Scientist: A phenylalanine on a target strand sits beneath the nanobody's CDR3 loop. The target is Nitrogen permease regulator 2 from Rhizopus, possibly one domain of it.

Target sequence: MEFHGFPRIHSIFYAVFDIIKGTVVKHQVPEGSITPQTHNSSCISETDPQHGKTLIDFEAISEYIIPKKQLYKRLVTLCTNGYKVMGCPVVLNDHERYRHFRNEFRFNLCFVFEQDAETSSYEAVVRKLSRVLEGLEV

Starting nanobody: QVQLQESGGGLVQAGGSLRLSCAASGSIFSRLTMGWYRQAPGKQRELVAVIQDEDTKYADSVKGRFTISRDNAKNTVYLQMDSLRPEDTAVYYCNAYRLEFLPIEYWGQGTQVTVSS

Predicted structure:
């Protein structure tokens, strides 16, 4: 039985902007759901159909997940590959704390649902979690 | 807790070379992204070079002249500075960071590099 307005979450991922690598997925649950896990120790290469399977093409949407400007602190919802991705991108500004990141740190905690899912009930949760992560800087 | 100590700064004529070293103390060197920043008088601190594993990135102003490298056995990162110019004059800071959810950054005290023409 499924609660109205609380659809299944297929994946949760944490994206950041890294000065060397650009926009990357730092954490993902389940592993491999968004990007292949490069630290897997034993797996046979790309010829294994169970490896490298991802729900979405993260590279195709990365600029919307970690936007350059003007979309921060706004809920972003987009659809790709039959899935809906929801997140609220955050930028933290601290001239003394984030000097390596040009005085700012950009991140987004994102949730992945089926494309047709009604996700309005998650909007407040996503915004609140983004604020909690913002507060963990201390 | 990571502590960073720079060395190798000094006065050099334009066209000359210097090699900066940054020794890291503490238990987590292999997890760190290491780099060099510089700050000239009256200017903001700017990235010079950064290294993570084998990946490197340089400021456009130093590409082809500066080389960053690391020696994990000595817990040390280096900045080889060649073809120095007066505009390279600055305090050079070693930087390290570790990123799980939010970045934790560490900084050295800085070493002065002065390039005379």
């Amino acid at each position: 039985m499924e609660f109205h307005g609380f659809p299944r979450i297929h994946s949760i991922f944490y994206a950041v902007f890294d000065i060397i690598k650009g926009t990357v997925v730092k954490h993902q649950v389940p592993e491999g759901s968004i990007t292949p896990q490069t630290h897997n120790s034993s797996c046979i290469s790309e010829t294994d159909p169970q490896h490298g399977k991802t729900l979405i093409d993260f590279e195709a949407i990365s600029e919307y997940i970690i936007p350059k400007k003007q979309l921060y602190k706004r809920l972003v919802t987009l659809c790709t590959n039959g899935y809906k991705v929801m997140g609220c991108p955050v930028v933290l500004n601290d001239h003394e704390r984030y000097r390596h990141f040009r005085n700012e740190f950009r991140f987004n905690l994102c949730f992945v649902f089926e494309q047709d899912a009604e996700t309005s009930s998650y909007e407040a949760v996503v915004r609140k979690l983004s604020r909690v992560l913002e507060g963990l800087e201390v | 807790q990571v502590q960073l100590q720079e060395s190798g700064g000094g006065l050099v004529q334009a066209g000359g070379s210097l090699r900066l070293s940054c020794a890291a103390s503490g238990s987590i060197f292999s997890r760190l992204t290491m780099g060099w920043y510089r700050q000239a008088p009256g200017k903001q601190r700017e990235l010079v070079a950064v290294i993570q594993d084998e990946d490197t990135k340089y400021a456009d102003s130093v590409k082809g002249r500066f080389t960053i490298s690391r020696d994990n056995a000595k817990n040390t990162v280096y900045l080889q500075m060649d073809s120095l110019r007066p505009e390279d004059t600055a305090v050079y800071y070693c930087n390290a960071y570790r990123l799980e959810f939010l970045p934790i950054e560490y900084w050295g005290q800085g070493t002065q590099v002065t390039v005379s023409s």

Colleague: That is the target's F105, numbering each chain sequentially. Every structure and outcome here comes from prediction, and none from measurement.

Scientist: What comes of the first trial, K57I/L99W?

Colleague: It is expected to reduce affinity sharply. The binder's K57, in CDR2, hydrogen-bonds to the backbone of target I19. Its L99, in CDR3, rests against target V16, K26 and F105, with a backbone hydrogen bond to K26. The mutant has no reliable placement. Isoleucine's side chain cannot hydrogen-bond and tryptophan may be too bulky, but either could be responsible.

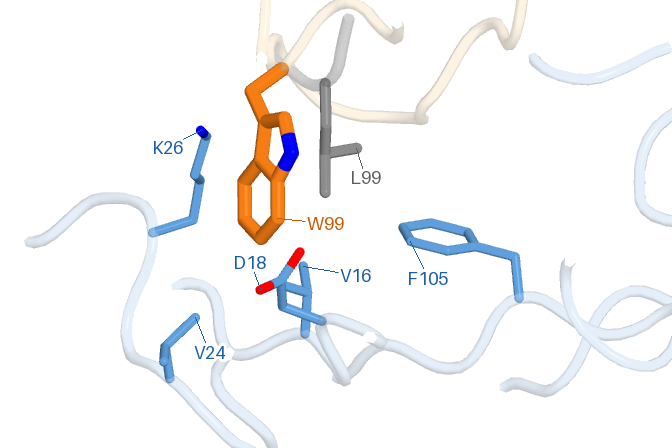
L99W near target V16, K26 and F105, with the old side chain gray, the new one orange and target residues blue. These views use one predicted model apiece and draw its polar contacts as dashes; the text follows the consensus of the predictions, so the two can differ.

Scientist: And V50T/E100W?

Colleague: Again, affinity is expected to fall greatly. The binder's V50, in CDR2, touches target I20, and its E100, in CDR3, makes a backbone hydrogen bond to target H27. The mutant's position is uncertain, so it is only an inference that polar threonine suits I20 poorly or tryptophan disturbs the loop.

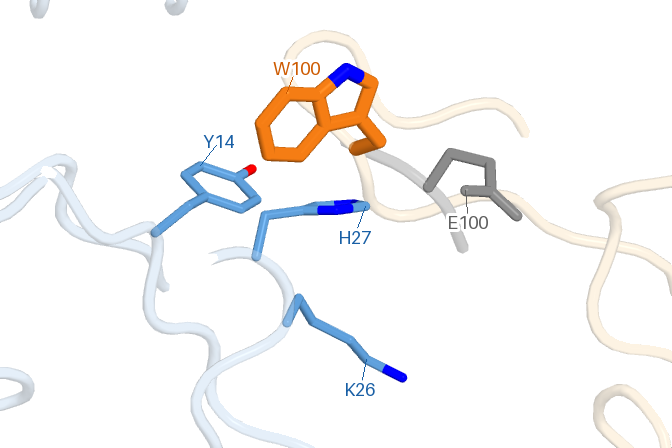
E100W beside target Y14, K26 and H27.

Scientist: What about T33V/L99P?

Colleague: The pair is expected to reduce affinity, and yields no dependable pose. The binder's T33, in CDR1, only grazes target I20. Proline at 99 lacks a backbone NH, which might compromise the bond to target K26.

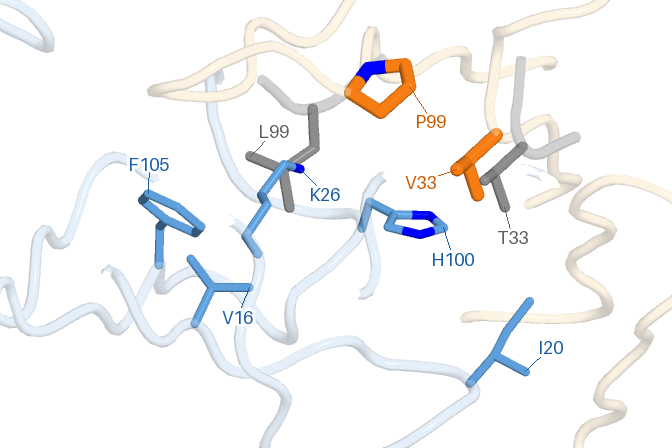
L99P and T33V with target V16, I20, K26 and F105.

Scientist: Suppose the mutation is T33M alone?

Colleague: Reduced affinity is expected, with no clear placement on the target. Threonine's faint contact with target I20 doesn't explain why.

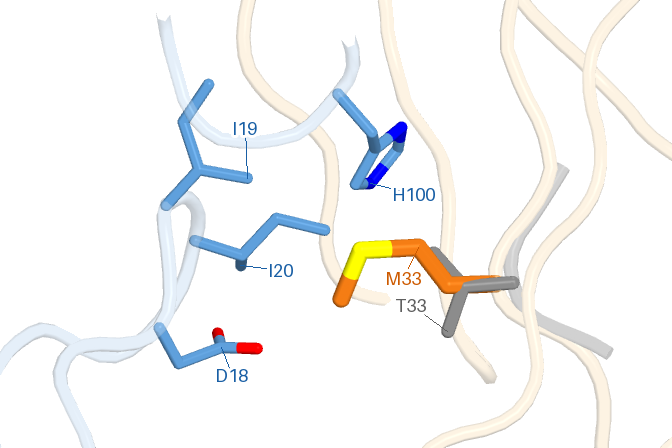
T33M near target D18, I19 and I20.

Scientist: How does Y97W/L99F fare?

Colleague: It is expected to reduce affinity. The binder's Y97, in CDR3, hydrogen-bonds to target D18. Tryptophan lacks tyrosine's hydroxyl, and phenylalanine may crowd leucine's spot by target V16. Without a trustworthy pose, both are guesses.

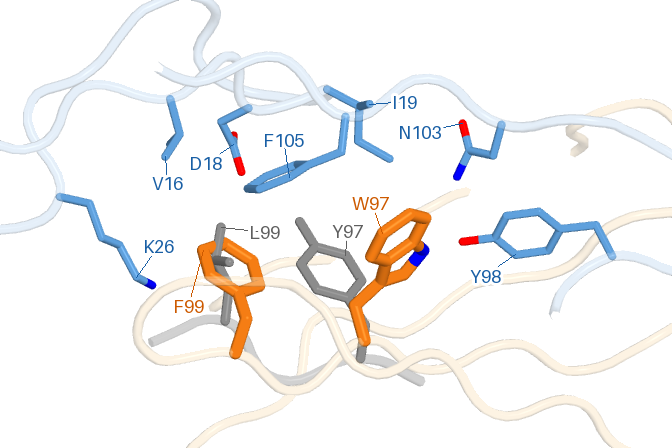
L99F and Y97W among target V16, D18, K26 and F105.

Scientist: What does F101W do in CDR3?

Colleague: It is expected to enhance affinity, and becomes the baseline. Like the phenylalanine, the binder's W101 lies against target Y14 and H27 and makes a backbone hydrogen bond to Y14. Its broader ring plausibly covers those aromatic side chains better. The binder's Q52 also gains contact with target I20.

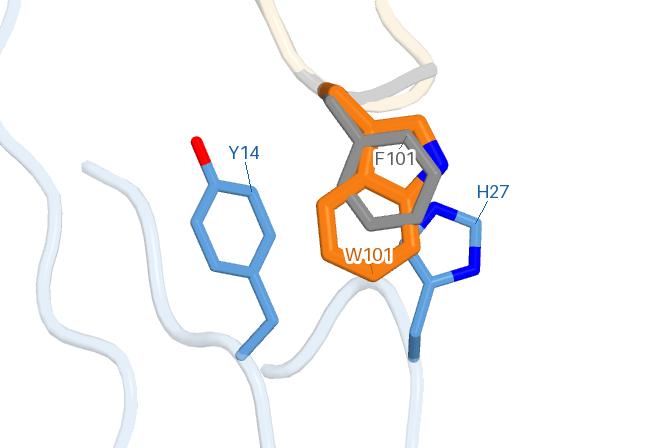
F101W against target Y14 and H27.

Scientist: And T33S/E105K on that baseline?

Colleague: Together they are expected to reduce affinity, leaving the pose unresolved. Serine trims a residue that hardly reaches target I20. The binder's E105, in CDR3, touches target H100, and lysine reverses its charge near target arginines, which might cause repulsion.

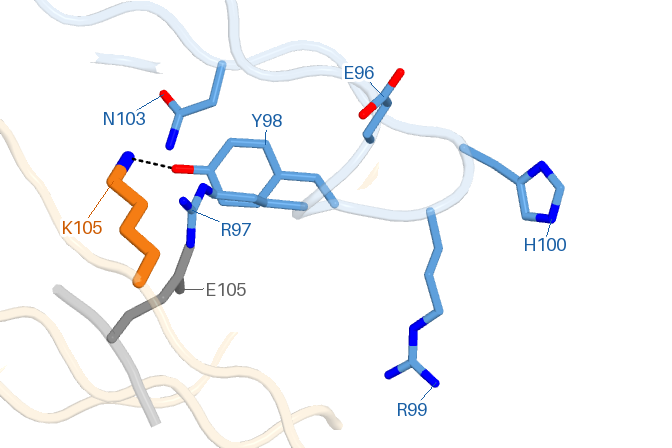
E105K near target R97, R99 and H100.

Scientist: What follows from D55L/P103I?

Colleague: Expected affinity is essentially unchanged, so the baseline stays. In CDR2, binder position 55 trades a salt bridge with target K21 for packing against I20 and K21. In CDR3, P103 touches target Y98, F101 and F105, whereas isoleucine keeps only F105. Gains and losses may cancel.

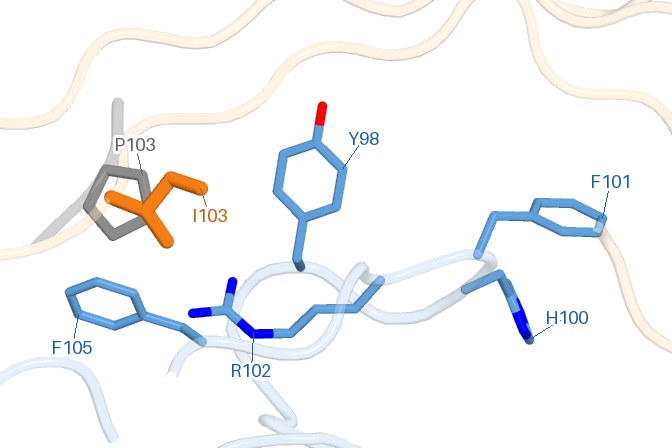
P103I with target Y98, F101 and F105.

Scientist: How about L99I/E105Y?

Colleague: This pair is expected to enhance affinity and is carried forward. The binder's I99 retains target V16, F105 and the backbone bond to K26, while exchanging contact with target F101 for K26. Its Y105 leaves target H100 for Y98 and F101, reasonable partners for an aromatic ring.

The pose shifts too. The binder's framework R45 gains a backbone bond to target H100, its D55 reaches target I20, and its L102 loses target E137. Neither mutation can be credited alone.

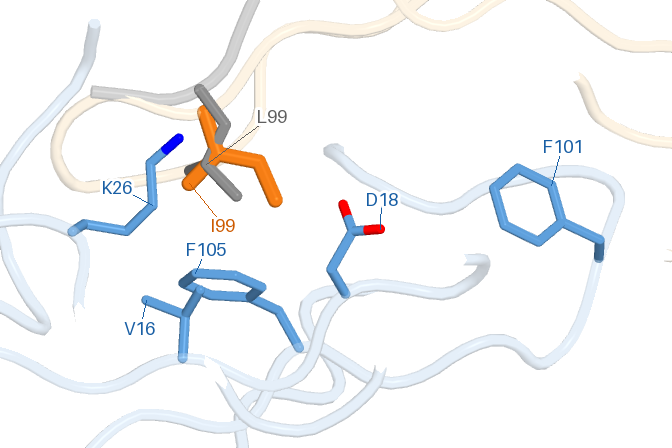
L99I beside target V16, K26 and F105.

Scientist: What happens with D55Y/P103Y?

Colleague: A large reduction in affinity is expected. Binder position 55 still touches target I20 but loses its salt bridge to K21. Y103 keeps target F105, drops Y98 and adds a backbone bond to E137. The binder gains contacts with target I19 and N103, but its R45 loses the H100 bond and its L102 leaves F105. The extra touches apparently fail to compensate.

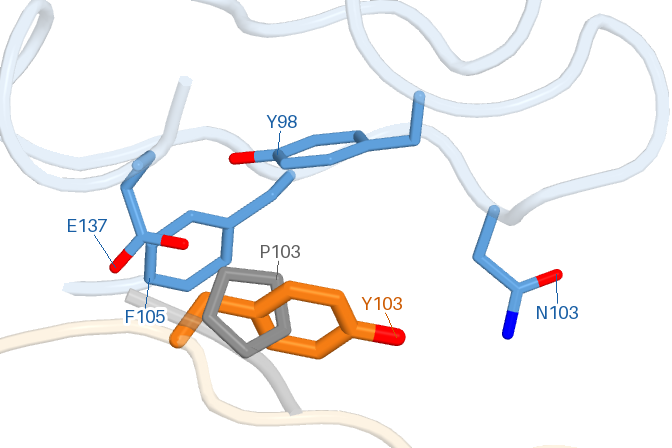
P103Y with target Y98, F105 and E137.

Scientist: And P103M by itself?

Colleague: That is expected to reduce affinity greatly. Methionine holds target F105 but loses Y98, and the binder's Q52 leaves target I20. Proline's rigid ring may help shape this version of the loop.

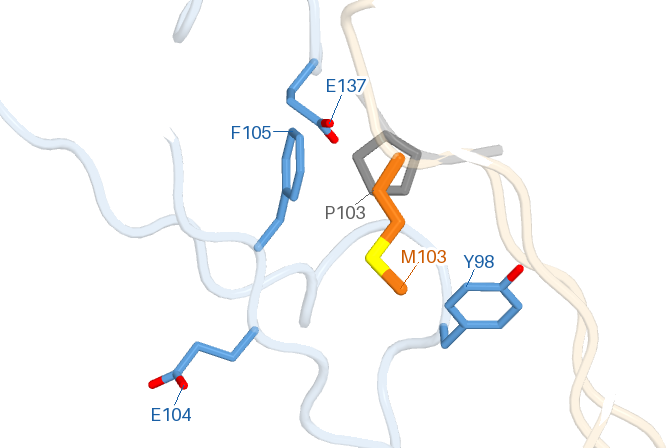
P103M near target Y98 and F105.

Scientist: What if it comes as L102I/P103M?

Colleague: The combination is expected to enhance affinity, making it the baseline. The binder's L102 touches target F105, F107, L136 and V138, while I102 settles on helix residues L136 and E137. M103 gives up target Y98, keeps F105, and adds packing on N103 and a backbone bond to E137.

The binder's N95 and Y105 gain hydrogen bonds to target N103 and H100, respectively. Lost are its R45 bond to H100, Q52 contact with I20 and D55 salt bridge to K21. Since L102I is the only difference from the previous trial, branched isoleucine may reposition the loop to accommodate methionine.

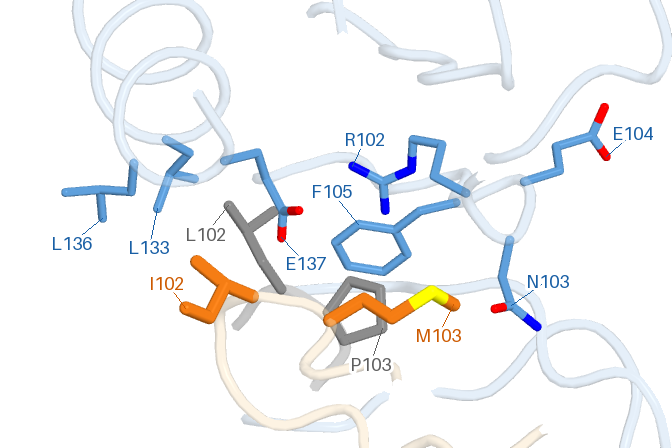
L102I and P103M with target N103, F105, L136 and E137.

Scientist: How does E100D/I102L compare?

Colleague: Affinity is expected to drop steeply. The binder's E100 only brushes target Y14, K26 and H27, whereas aspartate hydrogen-bonds to H27. Leucine keeps target L136 and E137. However, the binder's N95 and M103 lose target N103, and its Y105 loses the H100 bond. That fits M103 depending on I102, though aspartate could contribute.

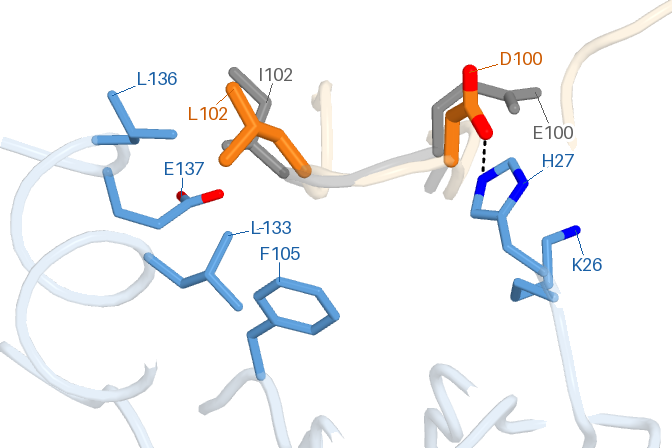
I102L and E100D with target K26, H27, L136 and E137.

Scientist: And I51F/K57F, in CDR2?

Colleague: They are expected to reduce affinity substantially. Binder position 51 goes from skimming target I20 to no stable contact. F57 touches I20 but forfeits lysine's packing and hydrogen bond with target I19. The pose moves, bringing the binder's Q52 and D53 to target K21, the latter in a salt bridge. Meanwhile its D55 leaves I20, and N95 and M103 leave N103. The rings may push the interface out of alignment.

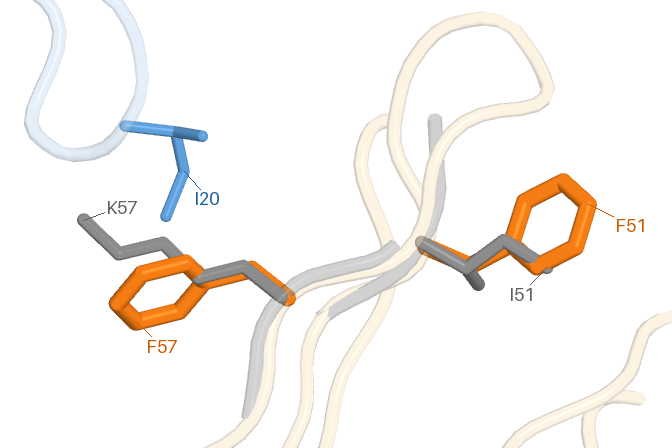
K57F and I51F near target I20, with the old binder laid onto the new pose.

Scientist: What about E100T?

Colleague: Here a large reduction in affinity is expected. Threonine makes a backbone bond to target H27, and the binder's Y105 reaches target N103. Yet its N95 and M103 lose N103, and D55 loses I20. Glutamate may support the loop's arrangement in ways its light contacts don't reveal.

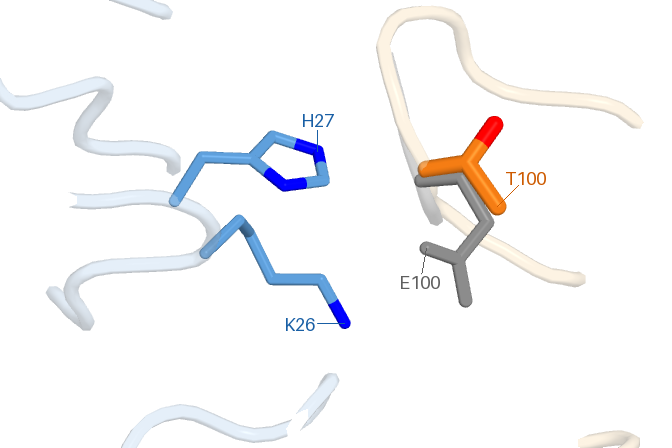
E100T beside target K26 and H27.

Scientist: Which design is best overall?

Colleague: The one carrying L99I/F101W/L102I/P103M/E105Y. It is expected to enhance affinity greatly over the start, with moderate confidence in its predicted interface.

Final nanobody: QVQLQESGGGLVQAGGSLRLSCAASGSIFSRLTMGWYRQAPGKQRELVAVIQDEDTKYADSVKGRFTISRDNAKNTVYLQMDSLRPEDTAVYYCNAYRIEWIMIYYWGQGTQVTVSS

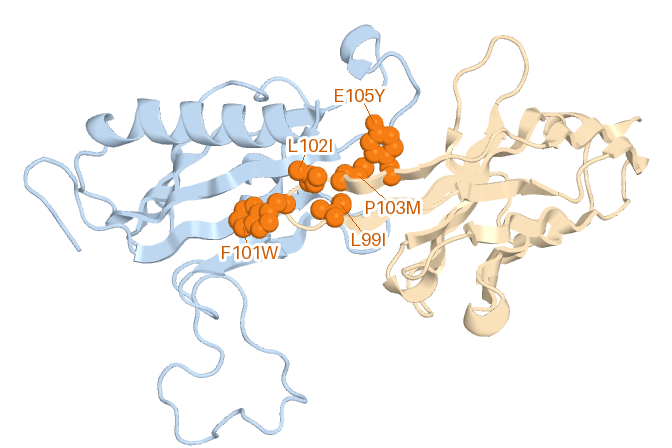
The whole final complex, with the target pale blue, the binder pale orange and side chains that differ from the start as orange spheres.

Scientist: So what does this target want from a binder?

Colleague: The predictions favor a largely hydrophobic CDR3 secured by hydrogen bonds. That means the binder's I99 against target V16 and F105, W101 against Y14 and H27, and I102 paired with M103 across L136, E137 and F105. The binder's Y105 meets target H100, its Y97 bonds to D18, and its N95 and framework W107 bond to N103. In CDR2, keeping V50 on target I20 and K57 on I19 is favored.

They disfavor replacing the binder's E100 or T33, putting aromatics or proline at 99, and using M103 without I102, though several of those lessons rest on paired mutations. A new local contact appears to help little when the rest of the interface loosens.